# Mutating an antibody against an AraC-type domain

The target is a bacterial AraC-type arabinose-binding/dimerisation domain-containing protein.

Target sequence: MLVELGKYKNLSEKDISEILMKEGFKRVYVWEDYPGSYYPEHSHEFYSAHIVLEGEIKIKTSEGEFVFRKGDRFDVEKGEIHSAKIGPKGCRYIVGEK

Starting antibody Fv, numbered sequentially along each chain: VH: QVQLVQSGAEVKKPGSSVKVSCKASGGSISNYPFSWVRQAPGQGLEWMGWINGFNGFANYAQKFQGRVIITADESSNTAYMELNSLKSEDTAVYYCAKRGTAEYTEEGETLYNALDIWGQGTMVTVSS VL: DIVLTQTPLSLPVSLGDQASISCRSSQSVVDEDGNVYFHWYLQKPGQSPKLLIYKVSNRASGVPDRFSGSGSGTDFTLKISRVEAEDLGVYFCSQRGSDFVITFGAGTKLELK

Computed backbone of the complex, before any changes:
């Protein structure tokens, strides 16, 4: 799992979306999850990038447990098993898929 | 383009339950959050809750907590709203609506955080 | 929860008039990043609501430019420069708060005199 902490904190949502499109992500969108929402262990058939815009999300992988907040990025590899828990104030984040 | 088609009108007795369906076409329900909104006759709009169609997680307005169950079935591409312990004041038109997700392209973004596509509505009448 | 107060509740007009509808929130609807999740919907008689304006001032697809939205903080306005028959119906303001709860104003009925 690729991790970049704080790199996007002072960038606008539009700037971040443009960065992801320039990196070759074919689908770039904003997603929101309600407080306490939970994603059991799963994987994807695609590579995905995630940049947190608001709130927080906890990601658990075989490498450990990570909490991401505004300006943080985490990328999930194709086939990488992970689970996610949405923080107490929800989470809004940009997703790129390729 | 996503379209939402709801189940037909229902007449219910007090104390019973109703389950309204909302079938999506032109897109998968796991790609968008869906809300349920009701409108009593001659009244305004009242948000009931929403569901993440991908993980099945639902959240409810405080007023409806404990009486409403919102679910999604990916195999039939259909969302559901079940309202229990019906009272006469639950007589209303019930709408499902898709929340817009901002999608960024060279031409711009799609609608975001607004309820951009609505079903036709389902009239539920609660009378003895 | 954030309460949205629309004024007026009924707005009688003649075709060709300019119309103005106000919506006031009980507290600021601006998030920590300056985003404002404030929207307008139109419900024509016998129809479901349709999105008209999103994020204060952005017209939804197919919405004519005679519709404009403005405002900031707690005070928001929808204007119609020249009312047409297809514009008649009930207008609702809406917001999404930081807790992701959606609330609506009570509605403003735009109707012929």

All structures and effects on binding here are computational predictions, not measurements.

## Design 1: heavy Y104R

Q: What happens when arginine replaces heavy Tyr104 in CDR-H3?

A: Predicted binding is reduced. The tyrosine hydrogen-bonds to target Glu13 and lies against Ser17, Met21, Val28 and Val30. Arginine keeps the backbone hydrogen bond to target Val28, but its side chain rests on Lys14 and Ser17. A positive charge beside that lysine may be a poor fit. The starting antibody remains the baseline.

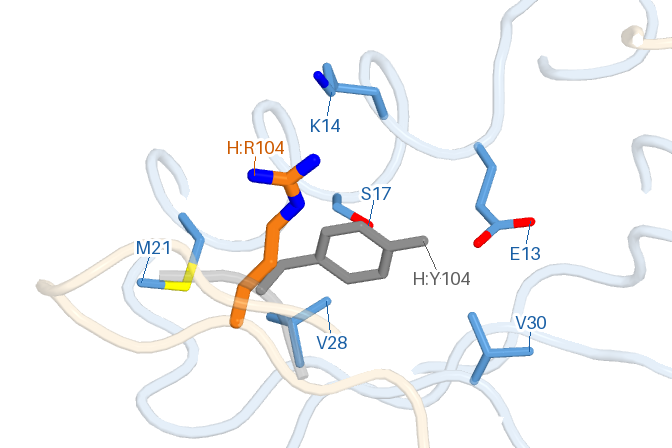
Heavy Y104R, with the old side chain in gray, the new one in orange, and target residues including Glu13, Lys14 and Val28 in blue. Throughout, dashed lines are the polar contacts of just the one model drawn; the discussion ignores those that don't recur across predictions.

## Design 2: heavy E103P

Q: How does proline fare in place of heavy Glu103 in CDR-H3?

A: It reduces predicted binding and is dropped. Glutamate forms a salt bridge with target Arg27, whereas proline finds no lasting contact. Proline also restricts the backbone, so the cost could come from loop shape as much as from the missing charge.

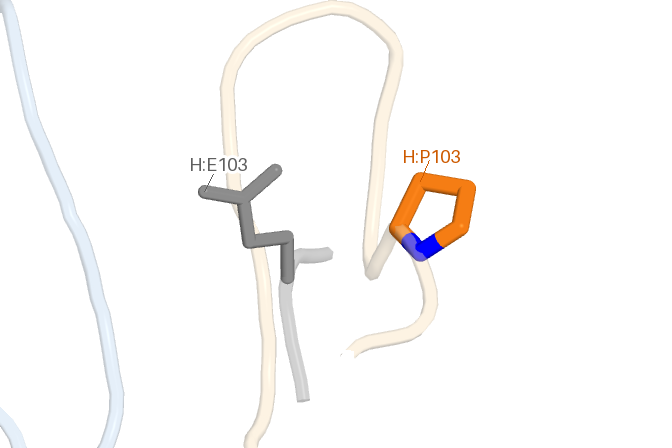
Heavy E103P, with the old binder laid onto the new pose and no target residue close enough to draw.

## Design 3: light S98Q

Q: What does glutamine do in place of light Ser98 in CDR-L3?

A: Predicted binding is essentially unchanged. Serine only grazes target Lys89, and the longer glutamine merely brushes Glu54 and Lys89, suggesting a peripheral position. Heavy Thr105 picks up contacts with target Lys26, Arg27 and Val28 without a net benefit. The baseline stays.

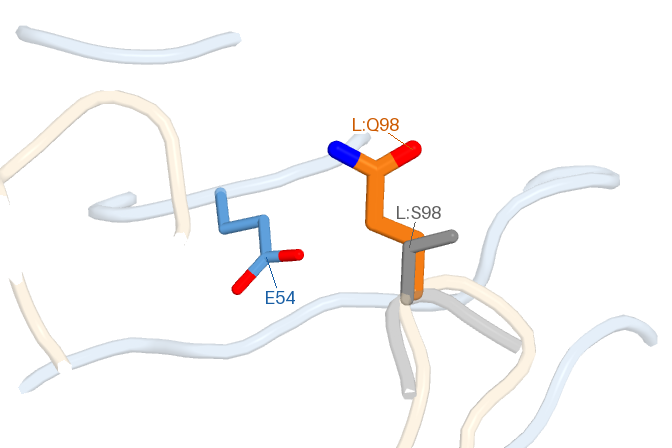
Light S98Q beside target Glu54.

## Design 4: heavy T101I

Q: What if heavy Thr101 in CDR-H3 becomes isoleucine?

A: Predicted binding is greatly improved, and this becomes the baseline. Threonine hardly reaches target Val30 and Trp31, while isoleucine settles against Tyr29 and Trp31. A larger, fully nonpolar side chain probably covers these aromatic rings better. Elsewhere, heavy Glu109 gains a salt bridge to target Lys14, light Arg96 no longer sits near the like charge of target Arg92, and heavy Tyr104 loses touch with target Met21.

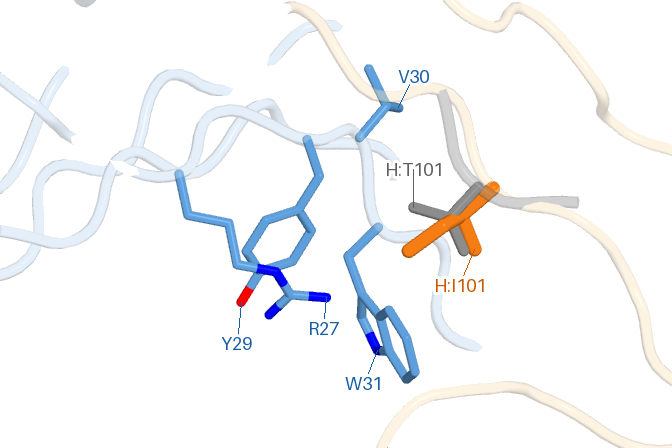
Heavy T101I with target Arg27, Tyr29, Val30 and Trp31.

## Design 5: heavy P33D / light N35S

Q: What comes of aspartate at heavy 33 in CDR-H1 together with serine at light 35 in CDR-L1?

A: The pair improves predicted binding, and both mutations are carried forward. The contacts do not explain why: heavy 33 rests on target Trp31 before and after, and light 35 still only skims target Arg92. Heavy Arg99 trades its salt bridge with target Glu32 for a hydrogen bond to that residue's backbone, and salt bridges to target Lys14 and Lys70 disappear.

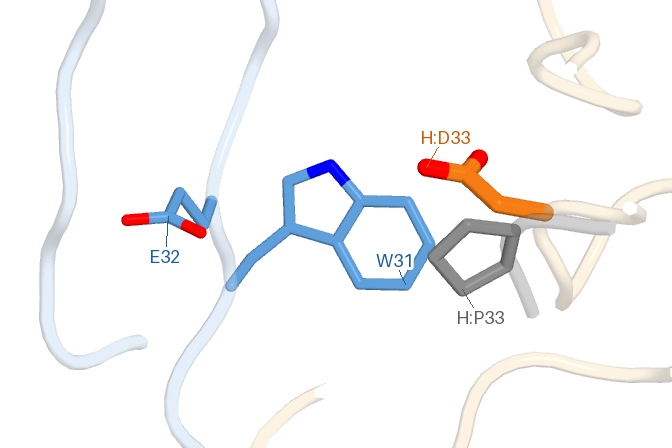
Heavy P33D next to target Trp31 and Glu32.

## Design 6: light R96M

Q: How does the interface respond to methionine in place of light Arg96 in CDR-L3?

A: Predicted binding is sharply reduced, so arginine stays. It forms a salt bridge with target Glu32, while methionine, also long and flexible but uncharged, holds no stable contact. The positive charge appears to be what this position contributes.

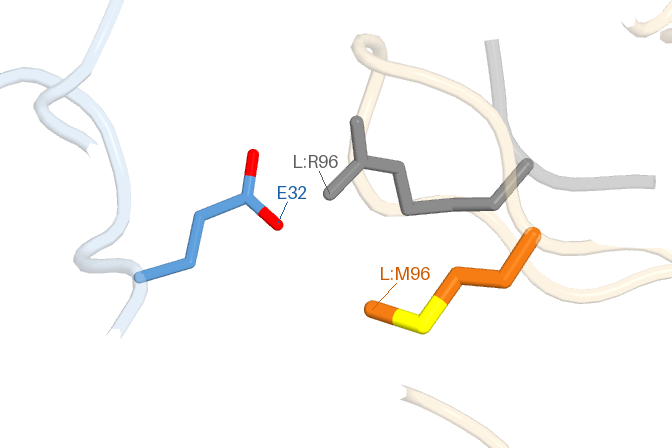
Light R96M with target Glu32.

## Design 7: heavy W50F/N113R

Q: What follows when heavy Trp50 in CDR-H2 becomes phenylalanine and heavy Asn113 in CDR-H3 becomes arginine?

A: Predicted binding is improved, giving a new baseline. The smaller ring at heavy 50 still meets target Tyr34, and heavy 113 turns a hydrogen bond with target Glu32 into a salt bridge. Among other shifts, heavy Asn59 gains a hydrogen bond to target Tyr34, and heavy Thr105 to the backbone of target Lys26. More positive charge at target Glu32 is a plausible benefit, but neither mutation is tested alone.

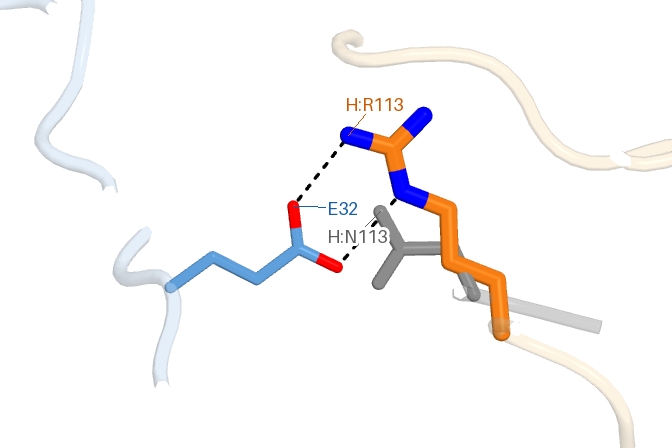
Heavy N113R with target Glu32.

## Design 8: heavy R99Y/E103S

Q: What is the effect of replacing heavy Arg99 with tyrosine and heavy Glu103 with serine, both in CDR-H3?

A: Predicted binding is about the same, and the baseline holds. Tyrosine gives up the arginine's contact with target Trp31. Serine loses the salt bridge to target Arg27 and only brushes Val28 and Tyr29. That bridge therefore looks dispensable here, which suggests that proline's backbone constraint was the trouble in design 2.

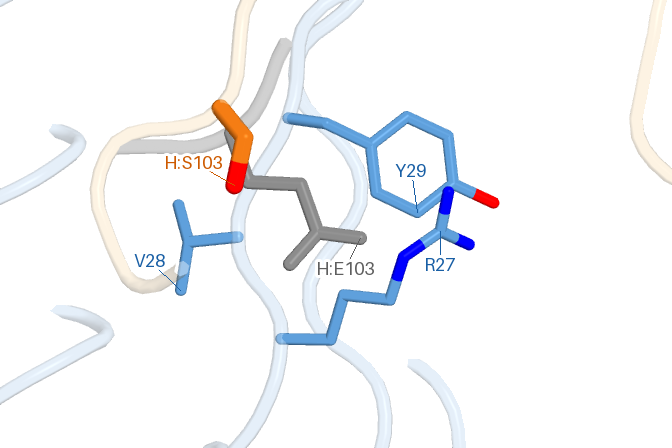
Heavy E103S near target Arg27, Val28 and Tyr29.

## Design 9: heavy Y104A

Q: What happens if heavy Tyr104 is trimmed to alanine?

A: Predicted binding is roughly unchanged, and the mutation is not kept. Alanine loses the tyrosine's contacts with target Glu13, Ser17, Met21 and Ile94, but still touches Val28 and pairs with its backbone. Heavy Leu111 also gains contact with target Arg92. The ring seems to contribute less than its broad footprint suggests, so design 1 more likely suffers from adding arginine than from removing tyrosine.

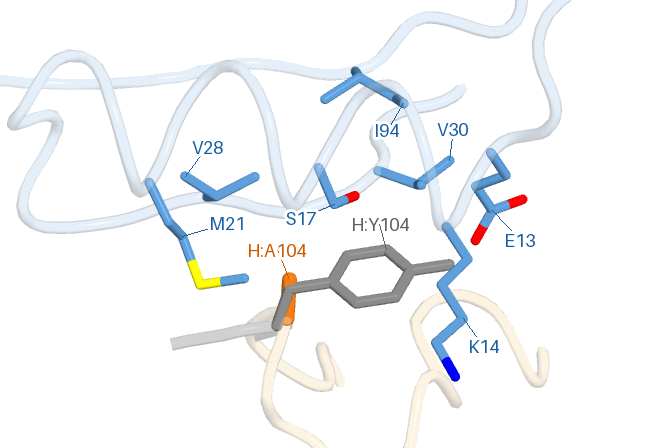
Heavy Y104A among target residues including Glu13, Ser17, Met21, Val28 and Ile94.

## Design 10: heavy N52D/Y104R

Q: How does aspartate at heavy 52 in CDR-H2 combine with arginine at heavy 104?

A: Predicted binding is greatly reduced, and both are discarded. Heavy Asn52 hydrogen-bonds to target Asp33 and Tyr39; aspartate keeps the bond to Tyr39 but puts a negative charge beside Asp33. Arginine at heavy 104 gains a salt bridge to target Glu18 while losing the hydrogen bond to Glu13. Either mutation could contribute to the drop.

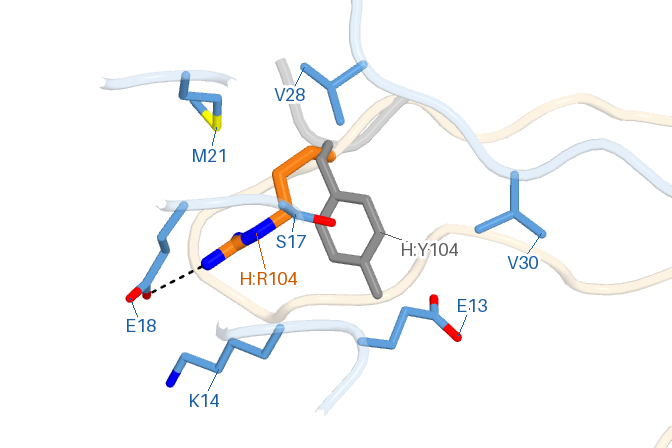
Heavy Y104R with target residues including Glu13, Ser17, Glu18, Met21 and Val28.

## Design 11: heavy Y104I / light F100L

Q: What if isoleucine replaces heavy Tyr104 while leucine replaces light Phe100 in CDR-L3?

A: The result is a large reduction in predicted binding, leaving the baseline in place. Isoleucine retains the backbone bond to target Val28 and touches Ser17, Met21, Tyr29 and Val30. Light Phe100 spans target Glu32, Asp33 and Tyr34, but leucine reaches only Tyr34. Since heavy 104 tolerates alanine, the lost light-chain ring is a reasonable suspect, although branched isoleucine could carry its own cost.

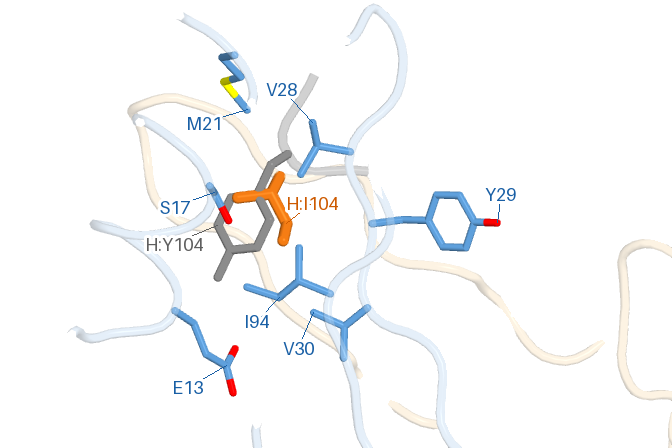
Heavy Y104I with target residues including Ser17, Met21, Val28, Tyr29 and Val30.

## Design 12: heavy N52D

Q: What does aspartate at heavy 52 do on its own?

A: It reduces predicted binding, so asparagine stays. The hydrogen bond to target Tyr39 survives, but the one to target Asp33 gives way to a close approach of like charges. Asparagine's amide can donate a hydrogen bond to that carboxylate, whereas aspartate probably repels it. The drop is smaller than in design 10, implying that heavy Y104R adds to the harm there.

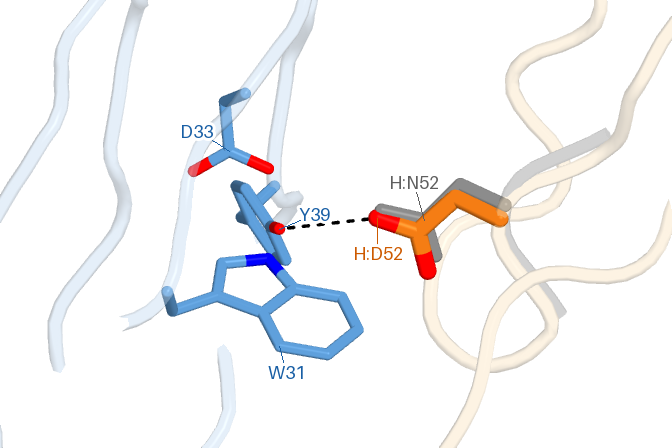
Heavy N52D beside target Trp31, Asp33 and Tyr39.

## Design 13: heavy R99Q / light F100Q

Q: How do glutamines fare at both heavy 99 and light 100?

A: Predicted binding is strongly reduced, and neither is kept. In the baseline, heavy Arg99 leans on target Trp31, and light Phe100 covers target Glu32 through Tyr34. The variant cannot be placed reliably on the target, so its contacts are unknown. Losing the phenylalanine ring would fit with design 11, but that remains an inference.

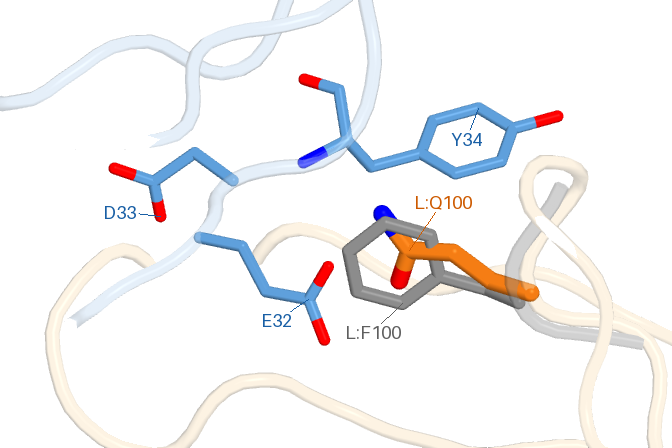
Light F100Q, with the variant laid onto the earlier design's pose, near target Glu32, Asp33 and Tyr34.

## Design 14: heavy Y32L/F57I

Q: What results from leucine at heavy 32 in CDR-H1 and isoleucine at heavy 57 in CDR-H2?

A: Predicted binding is much reduced, and the baseline stands. Heavy 32 only grazes target Trp31 with either side chain. Heavy Phe57 lies against target Tyr34 and Ser37, while isoleucine touches Tyr38 instead, and heavy Asn55 loses its own contact with that residue. Poorer coverage of target Tyr34 may be responsible, though the mutations are not separated.

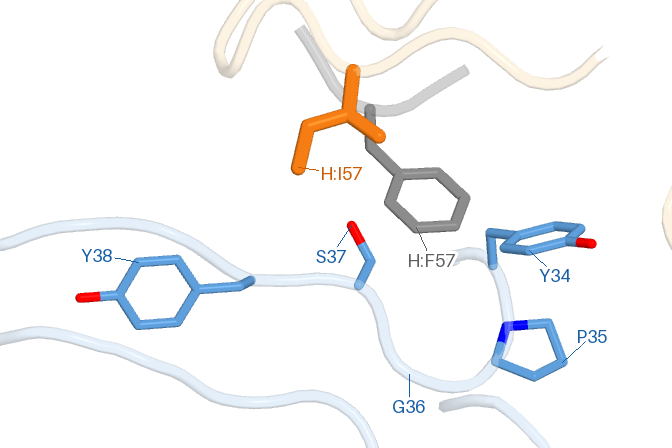
Heavy F57I along target Tyr34, Pro35, Gly36, Ser37 and Tyr38.

## Design 15: heavy R99N / light R96Y

Q: What happens when heavy Arg99 becomes asparagine and light Arg96 becomes tyrosine?

A: Together they reduce predicted binding steeply and are set aside. Neither new side chain holds on to the target, so heavy 99 loses target Trp31 and light 96 loses its salt bridge to target Glu32. A new hydrogen bond from heavy Tyr112 to that glutamate does not appear to compensate. Judging from design 6, removing light Arg96 could be enough to explain this.

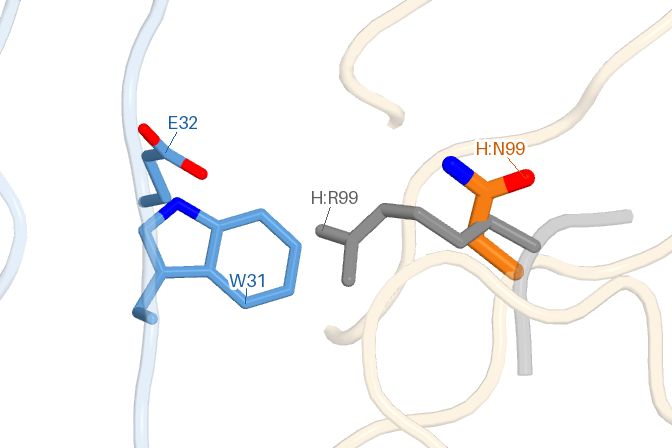
Heavy R99N near target Trp31 and Glu32.

## Design 16: heavy Y104L / light D33Y

Q: How does leucine at heavy 104 work alongside tyrosine at light 33 in CDR-L1?

A: Predicted binding is reduced, so the baseline is retained. Leucine keeps the backbone bond to target Val28 but loses Glu13 and Met21. Light Asp33 scarcely reaches target Glu54 and Arg92, whereas tyrosine sits against both and hydrogen-bonds to the backbone of target Leu53. Meanwhile, heavy Thr105 lets go of target Lys26. These mixed gains and losses offer no clear explanation.

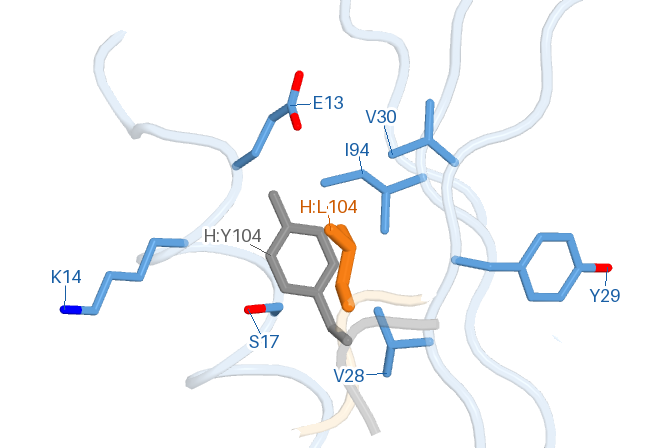
Heavy Y104L with target residues including Glu13, Ser17, Val28, Val30 and Ile94.

## Design 17: light F100W

Q: What does tryptophan do in place of light Phe100?

A: It leaves predicted binding about unchanged, and phenylalanine stays. Both rings cover target Glu32, Asp33 and Tyr34. This stretch seems to suit a flat aromatic face, with nothing further gained from a larger one.

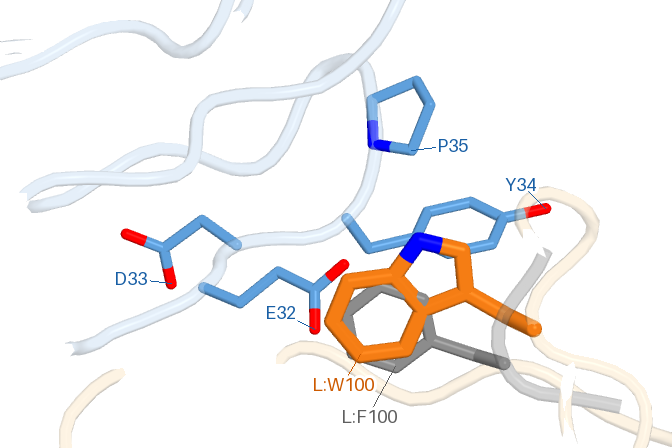
Light F100W against target Glu32, Asp33, Tyr34 and Pro35.

## Design 18: heavy A102D

Q: What if heavy Ala102 in CDR-H3 becomes aspartate?

A: Predicted binding is effectively unchanged, and the mutation is not adopted. Alanine only skims target Tyr29. Aspartate makes a backbone hydrogen bond with target Val30 but brings its charge near Glu13, while heavy Thr105 loses its hydrogen bonds to the backbone of target Lys26 and Val28. These effects may cancel.

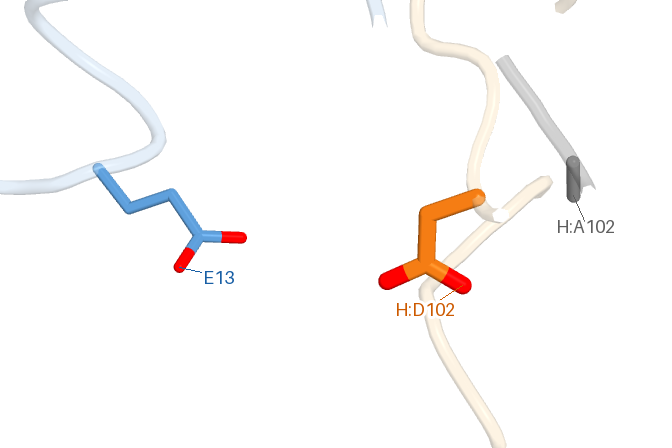
Heavy A102D near target Glu13.

## The final design: heavy P33D/W50F/T101I/N113R / light N35S

Design 7 is the best overall, with a confidently modelled interface and predicted binding greatly improved over the start.

Final sequence: VH: QVQLVQSGAEVKKPGSSVKVSCKASGGSISNYDFSWVRQAPGQGLEWMGFINGFNGFANYAQKFQGRVIITADESSNTAYMELNSLKSEDTAVYYCAKRGIAEYTEEGETLYRALDIWGQGTMVTVSS VL: DIVLTQTPLSLPVSLGDQASISCRSSQSVVDEDGSVYFHWYLQKPGQSPKLLIYKVSNRASGVPDRFSGSGSGTDFTLKISRVEAEDLGVYFCSQRGSDFVITFGAGTKLELK

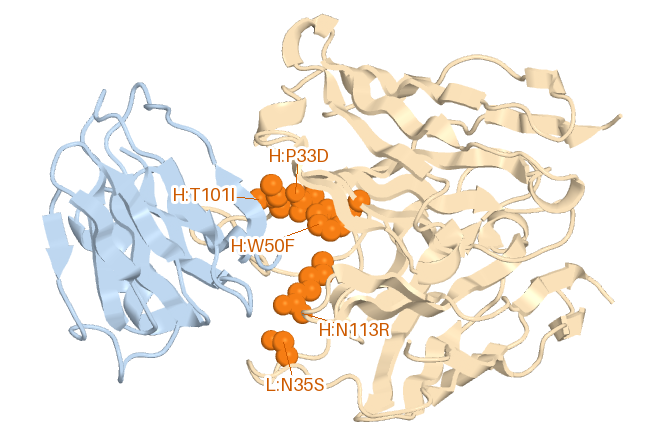
The whole final complex, with the target in pale blue, the binder in pale orange and side chains that differ from the start as orange spheres.

## What this target wants from a binder

The predictions favor positive charge at target Glu32 and nonpolar cover for target Trp31. The clearest evidence comes from single mutations, which support arginine at light 96 and isoleucine at heavy 101. Heavy Arg113 fits the same charge pattern, although its benefit is seen only together with heavy Phe50.

Around target Tyr34, they favor aromatic rings at heavy 50, heavy 57 and light 100, with the caveat that rings at the latter two are removed only in paired mutations. At heavy 52, they favor a neutral hydrogen-bond donor facing target Asp33.

Heavy 104 pairs with the backbone of target Val28, and tyrosine and alanine serve about equally there. The choices predicted to be worth avoiding are arginine at heavy 104, proline at heavy 103, aspartate at heavy 52 and, above all, an uncharged replacement for light Arg96.